The target was the cell shape-determining protein MreC from Branchiibius.

Target sequence: MAAAATLGIAVVDQASPHLFTPVRDVAADVWSPLQRAAGSTDERVRTLTEQRDAATRQLADAQQLRADRAAVEKLLGSSAAAGHTLRAAQVIAFETNPKTAVVQRITLDVGSNNGIHQDRAVISADGLVGRVTAVAKTSCEVTLVTDPSSVVAARVGSGVLGTVTGRSPTGVAAHPPGDVSVIVVAGGQVARGDQVTTLGSLGGTPYPPGLVIGTVTAVDPASDTRAPSATVRPAIDLSSLDVVGVLTS

Starting minibinder: DDDDDDDDDDDDDDERALARLVEQLIALLAAYLRSPNREELAAQILEYVDELADNPAFRYYLDAIFRFLLAMFAGQPEAREFIEELMRRFRRR

Folding the sequences together gives this model.
Amino acid sequence: MAAAATLGIAVVDQASPHLFTPVRDVAADVWSPLQRAAGSTDERVRTLTEQRDAATRQLADAQQLRADRAAVEKLLGSSAAAGHTLRAAQVIAFETNPKTAVVQRITLDVGSNNGIHQDRAVISADGLVGRVTAVAKTSCEVTLVTDPSSVVAARVGSGVLGTVTGRSPTGVAAHPPGDVSVIVVAGGQVARGDQVTTLGSLGGTPYPPGLVIGTVTAVDPASDTRAPSATVRPAIDLSSLDVVGVLTS
Amino acid sequence: DDDDDDDDDDDDDDERALARLVEQLIALLAAYLRSPNREELAAQILEYVDELADNPAFRYYLDAIFRFLLAMFAGQPEAREFIEELMRRFRRR
């Protein structure tokens, strides 16, 4: 009994030396009183295990904080953020269409306590994510550009105006899952490879001008009885979002 | 040479007219939002849309135009309500 418990303590020390390096001086202070108290060997093993688990959690939290800071710095330095105030937020939930597996909404870990308002654009470093459509005290819901209810006024190429929508136009083949459509209203023809950017909402909300939405990947067949349309591949992988920015001004 | 760009092609004329129409509707809706007398502007806009719905050059584009206007005015609840009324009236025709 005593030999096995003593060996267990030694094995824990040897098995996790990198986890205890940052707290070595604290571990020494705790270790000496426990040995003098003549506590059971099982209690010492339990204490050391709890200390190892706490140190492991602290290391993971610190690594996540550094990653969050790096993501925020990239976002703040992006052309999408230029001229805007934003609040960095972590994605804590994804809502997918059960038939297509397309992500259509996300939940963020910021809400009205953090100055978040409904109808604010959400961006990543590479472009538009969506807009805030519901706000709670500590969280908010974002409707993504891929959601069928999403409509975004857009510029295609240098001068074509249209509407980006998550819903495929009637009378054409549905866009691939995860893509969106643009319906042209003015300014001529669209072509494969054209960049699609936000035109800007009146008053600047929800969408400011110049946010990248994506690239035209296919042009729908022409028709005499409907507006021209095309398939747009979003610039961002909306299924793998981690840190995003909510525009606050 | 008597020809100029304004007379050369019906498709080019229709496309320029469509662009002017979109600009006019944006300006009218922006004025509607700022106006202390919205009922008068609403009546003018409704009459203008009725004329557009009767014009074969524009009727195929009206649904796309209304969706574009909804997107442009997405942060303006009174404009959205009015654009939705325009859409309802167009569909009743």

All structures and binding outcomes here were computed, not measured.

In terms of predicted binding, L18M+I65L+F68T made the binder far inferior to the starting design. Binder Phe68, on helix 3, had rested against target Ala153, Leu161, Gly162, Val185 and Leu199, while Leu18 and Ile65 only grazed target Val185. The mutant could not be placed reliably, perhaps because threonine was too small and polar for that hydrophobic patch.

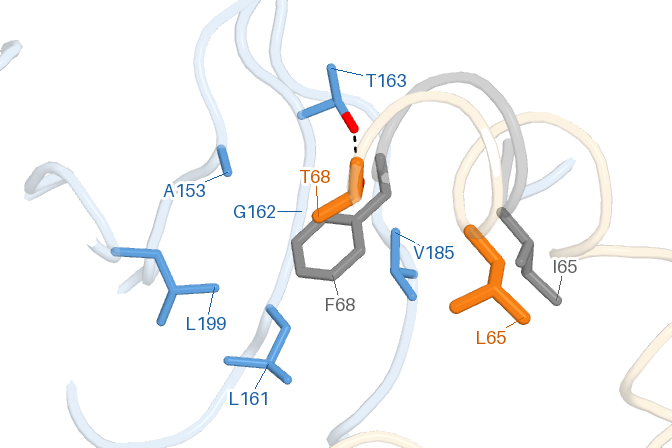
F68T and I65L, with old side chains gray, new ones orange, and target residues including Ala153, Leu161 and Val185 blue. The close-ups each come from a single predicted structure, whose polar contacts are dashed; the description keeps to bonds found in a majority of the models.

E15A+A19F+A64K was a predicted loss for binding. Binder Phe19 reached target Leu161 and Ala186, and Lys64 lay against target Ile183 and Ala227. However, hydrogen bonds from binder Glu15 to target Gly188 and from the Phe68 backbone to target Thr163 disappeared, possibly outweighing the added packing.

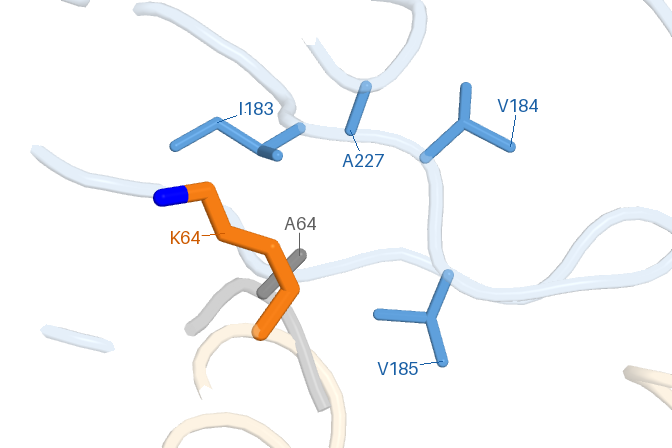
A64K with target Ile183, Val184, Val185 and Ala227.

The prediction for F68S: a large setback. No credible binding arrangement remained. This lone edit showed how much the model depended on binder Phe68, probably because its ring buried nonpolar surface that serine could not cover.

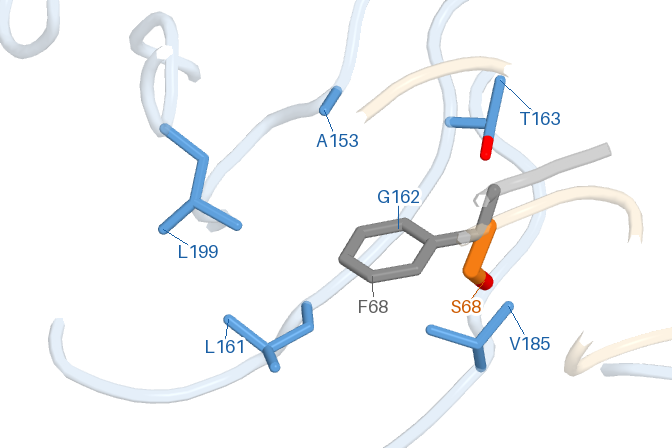
F68S overlaid on the earlier pose, with target Ala153, Leu161, Val185 and Leu199.

For binding MreC, E15Y+L18Y+R67N was predicted to leave the binder on par with the running best. Binder Tyr15 traded the glutamate's hydrogen bond for packing against target Gly188 and Pro228, apparently an even exchange. Binder positions 18 and 67 stayed at the fringe.

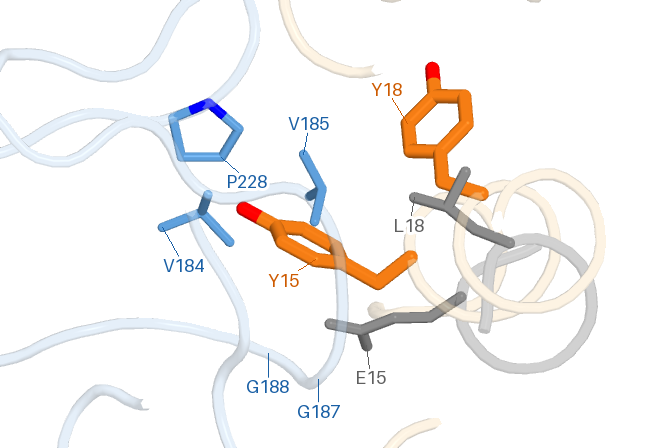
E15Y and L18Y with target Val185, Gly188 and Pro228.

Y60N+Q76Y+E81R was a computed gain for binding and became the running best. Where binder Tyr60 had leaned on target Thr225, the smaller Asn60 also met Arg226 and hydrogen-bonded to the Asp224 backbone. Binder Tyr76 covered target Leu202, which glutamine had only brushed, while Arg81 made no lasting contact. Binder Ala64 also gained a backbone hydrogen bond to target Thr163. Both the polar fit and the aromatic packing may have helped.

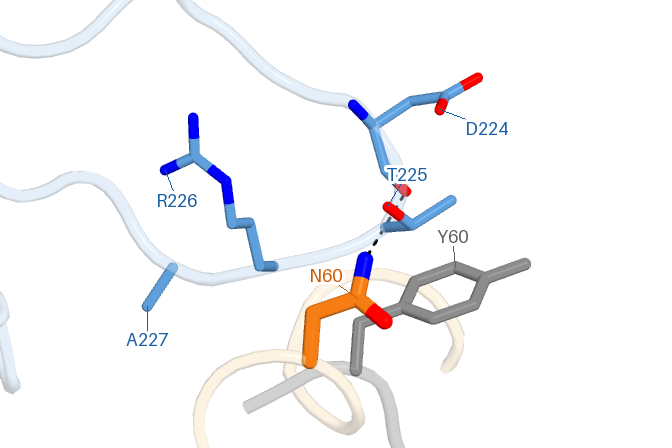
Y60N with target Asp224, Thr225 and Arg226.

The modelled result for E15Q+V22E+A71H: a large setback. Binder Ala71 had fitted closely against target Val151, Val152 and Ala153, and binder Val22 against target Val185. The mutant had no dependable pose. Crowding by histidine or a charge beside a nonpolar surface could each have been responsible.

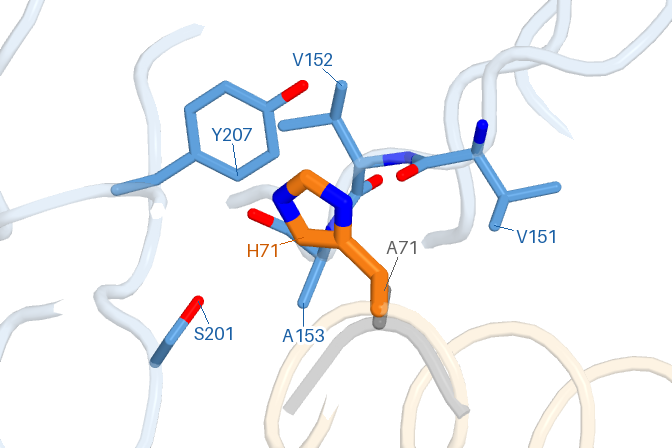
A71H overlaid on the earlier pose, with target Val151, Val152, Ala153 and Ser201.

In expected binding, V22L made the binder inferior to the running best. Leucine still touched target Val185, but binder Tyr61 lost target Val184, and binder Ala64 lost both its packing on target Ile183 and its hydrogen bond to Thr163. The larger side chain may have nudged helix 3 out of position.

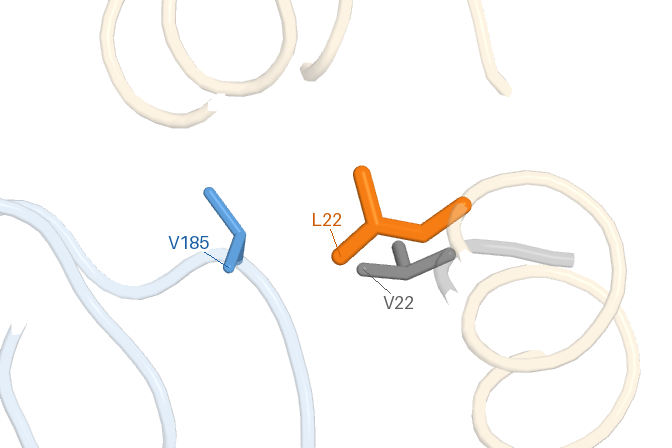
V22L with target Val185.

A19W+L33N+I65T was binding-neutral in the prediction. Binder Trp19 made fuller contact with target Ala186 than alanine had, but binder Leu18, Val22 and Tyr61 lost contacts along the same strand, which may have cancelled any benefit. Binder positions 33 and 65 had little contact before or after.

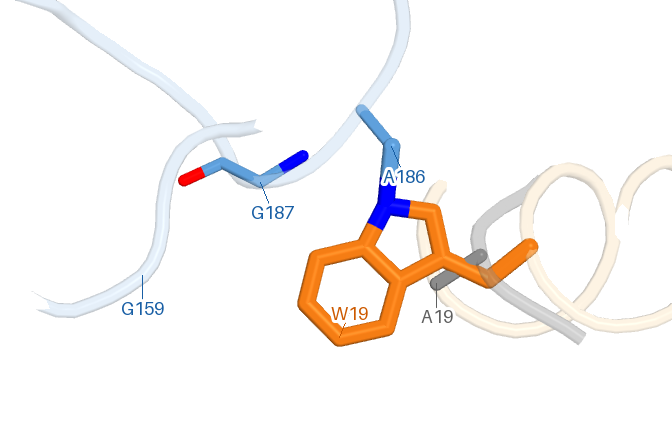
A19W with target Gly159, Ala186 and Gly187.

Summary for E15N: a neutral change in computed binding. Asparagine lay against target Gly188 as glutamate had, suggesting that this contact did not need a negative charge.

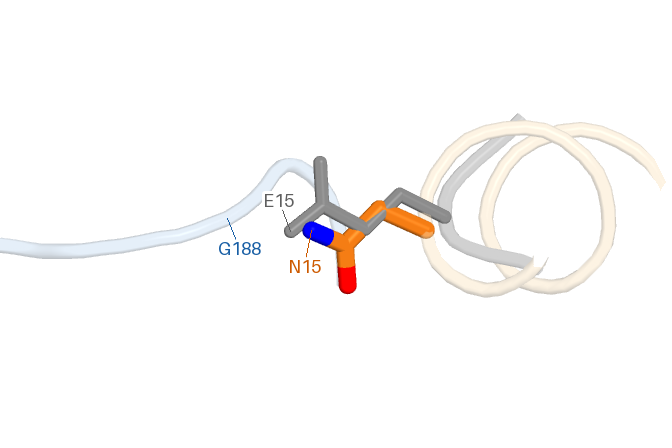
E15N with target Gly188.

In modelled binding, I65M+F68I+A71Y left the binder far inferior to the running best. No trustworthy complex emerged. Isoleucine kept binder position 68 hydrophobic but lacked the broad ring, and tyrosine added bulk where binder Ala71 had sat close to the target strand. Either could have spoiled the fit, and the peripheral I65M was not tested separately.

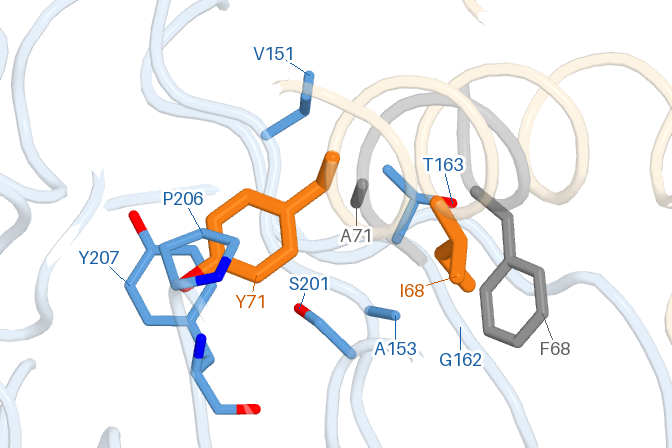
F68I and A71Y overlaid on the earlier pose, with target Val151, Ala153, Thr163 and Tyr207.

L18F+N60S+F68S was a heavy predicted loss for binding. Binder Leu18 had touched target Ala186 and Asn60 had bonded to target Asp224, but the mutant's placement was too uncertain to follow these contacts. Removing binder Phe68 was probably enough, given the earlier effect of F68S alone.

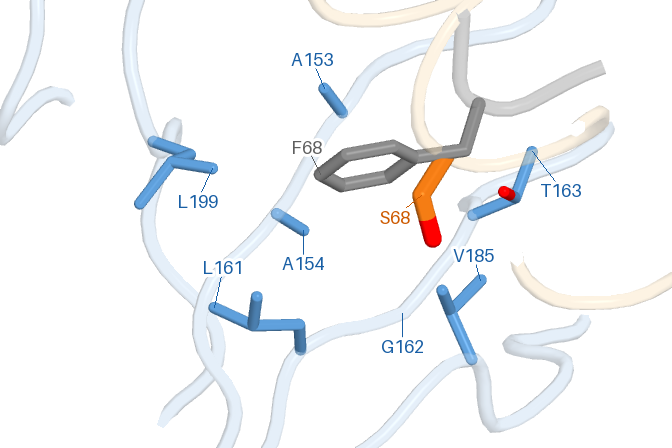
F68S overlaid on the earlier pose, with target Ala153, Ala154, Leu161 and Leu199.

As for predicted binding, L18R+A30R+N60L put the binder level with the running best. Binder Arg30 reached target Leu202, while Arg18 loosened from target Ala186. Binder Leu60 packed along target Asp224, Thr225 and Arg226 without asparagine's hydrogen bond, so that bond seemed dispensable, or its loss was offset.

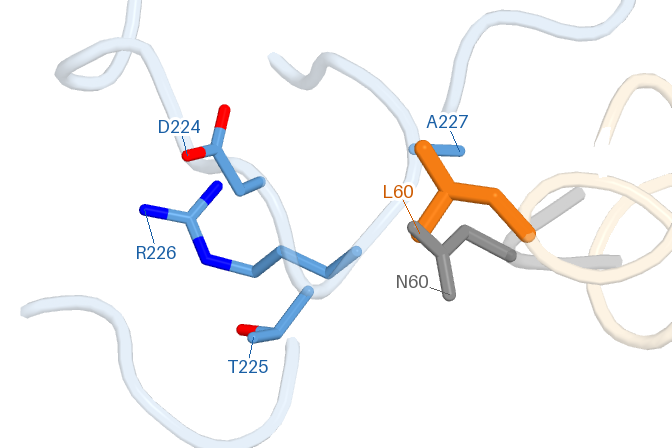
N60L with target Asp224, Thr225 and Arg226.

F58V+Y61R+A74V was a gain for modelled binding and was carried forward. Binder Arg61 kept tyrosine's packing against target Val185, Ala227 and Pro228 and added a hydrogen bond to the Val185 backbone, a plausible benefit of a long chain ending in hydrogen-bond donors. Binder Val74 stayed on target Pro206, and position 58 remained out of steady contact. Binder Glu15 gained bonds to the backbone of target Gly187 and Gly188, although binder Asn60 lost its bond to target Asp224. No single edit could be credited.

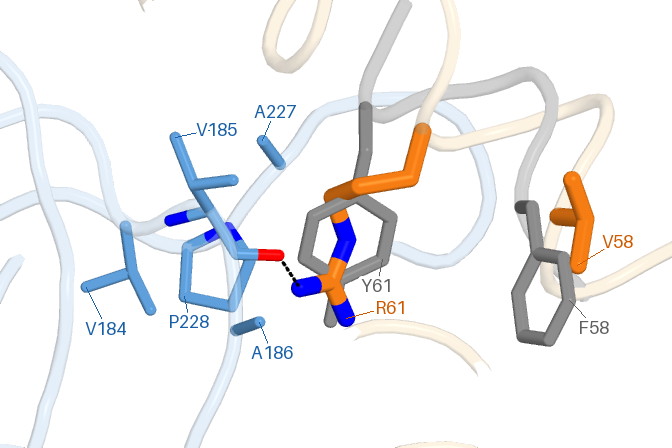
Y61R and F58V with target Val185, Ala227 and Pro228.

The prediction for I65Y+F68S+F73M: a severe setback. The mutant found no convincing position on the target. It gave up the ring of binder Phe73 beside target Leu202 and added bulk near target Val185, but the missing binder Phe68 was again the likeliest cause.

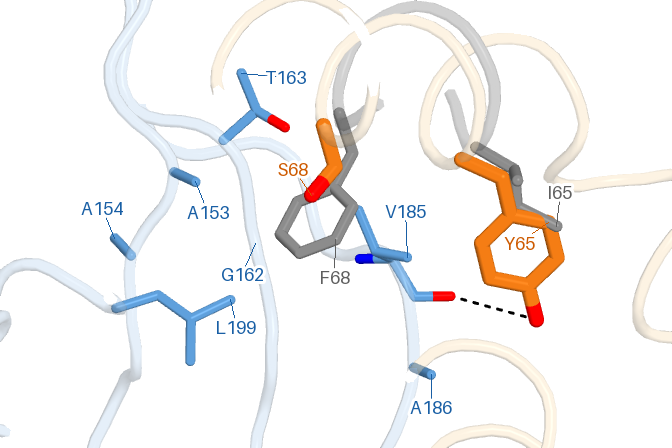
F68S and I65Y with target Ala153, Gly162, Val185 and Leu199.

In terms of expected binding, R67L made the binder superior to the running best, and the edit was kept. Binder Arg67 had only skimmed target Thr163, whereas leucine packed against both Thr163 and Val151. Hydrogen bonds from binder Asn60 to target Asp224 and from the Phe68 backbone to target Thr163 returned. A compact, uncharged side chain probably suited the methyl groups there better.

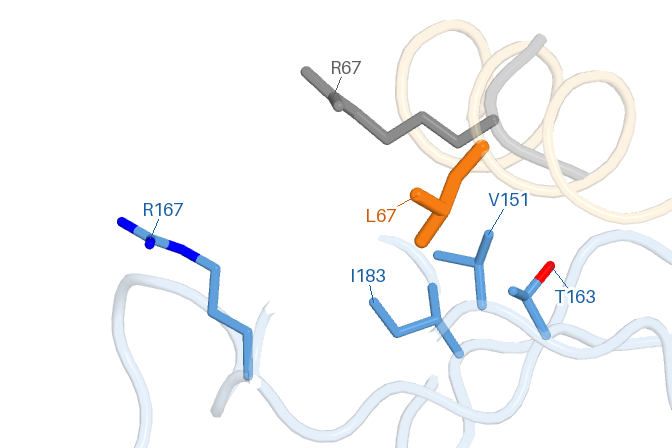
R67L with target Val151, Thr163, Arg167 and Ile183.

The best design overall carried F58V+Y60N+Y61R+R67L+A74V+Q76Y+E81R and was predicted to bind far better than the start, with a confidently modelled interface.

Final sequence: DDDDDDDDDDDDDDERALARLVEQLIALLAAYLRSPNREELAAQILEYVDELADNPAVRNRLDAIFLFLLAMFVGYPEARRFIEELMRRFRRR

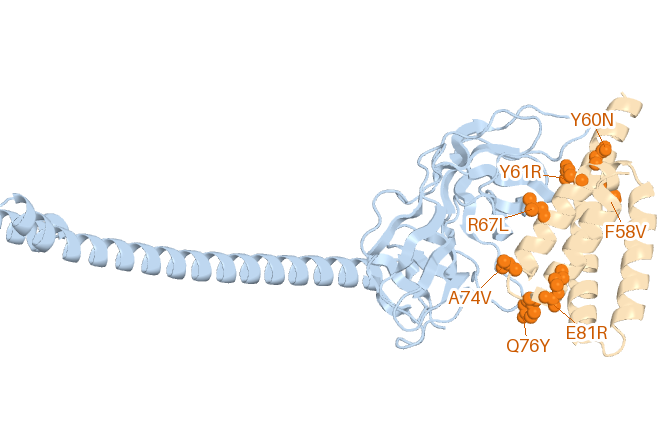
The final complex, with the target pale blue, the binder pale orange and side chains that differ from the start as orange spheres.

The predictions favored a hydrophobic core on binder helix 3: Phe68 over target Ala153, Leu161, Gly162, Val185 and Leu199, a small Ala71 against target Val151 to Ala153, and Leu67 on target Val151 and Thr163. Beside it, binder Met72 made a backbone hydrogen bond to target Leu202, the binder's aromatic Phe73 and Tyr76 covered that leucine, and binder Val74 met target Pro206 and Tyr207.

Around this core, the favored design used polar side chains to reach the target's backbone: binder Arg61 to Val185, Asn60 to Asp224, and Glu15 to Gly187 and Gly188. These preferences were less certain, since Arg61 and Asn60 arrived with other edits and positions 15 and 60 tolerated substitutes. The predictions argued most strongly against losing the ring at binder position 68, and also against enlarging Val22 to leucine. Bulky residues at binder position 71 looked worth avoiding too, though they were tried only in combination.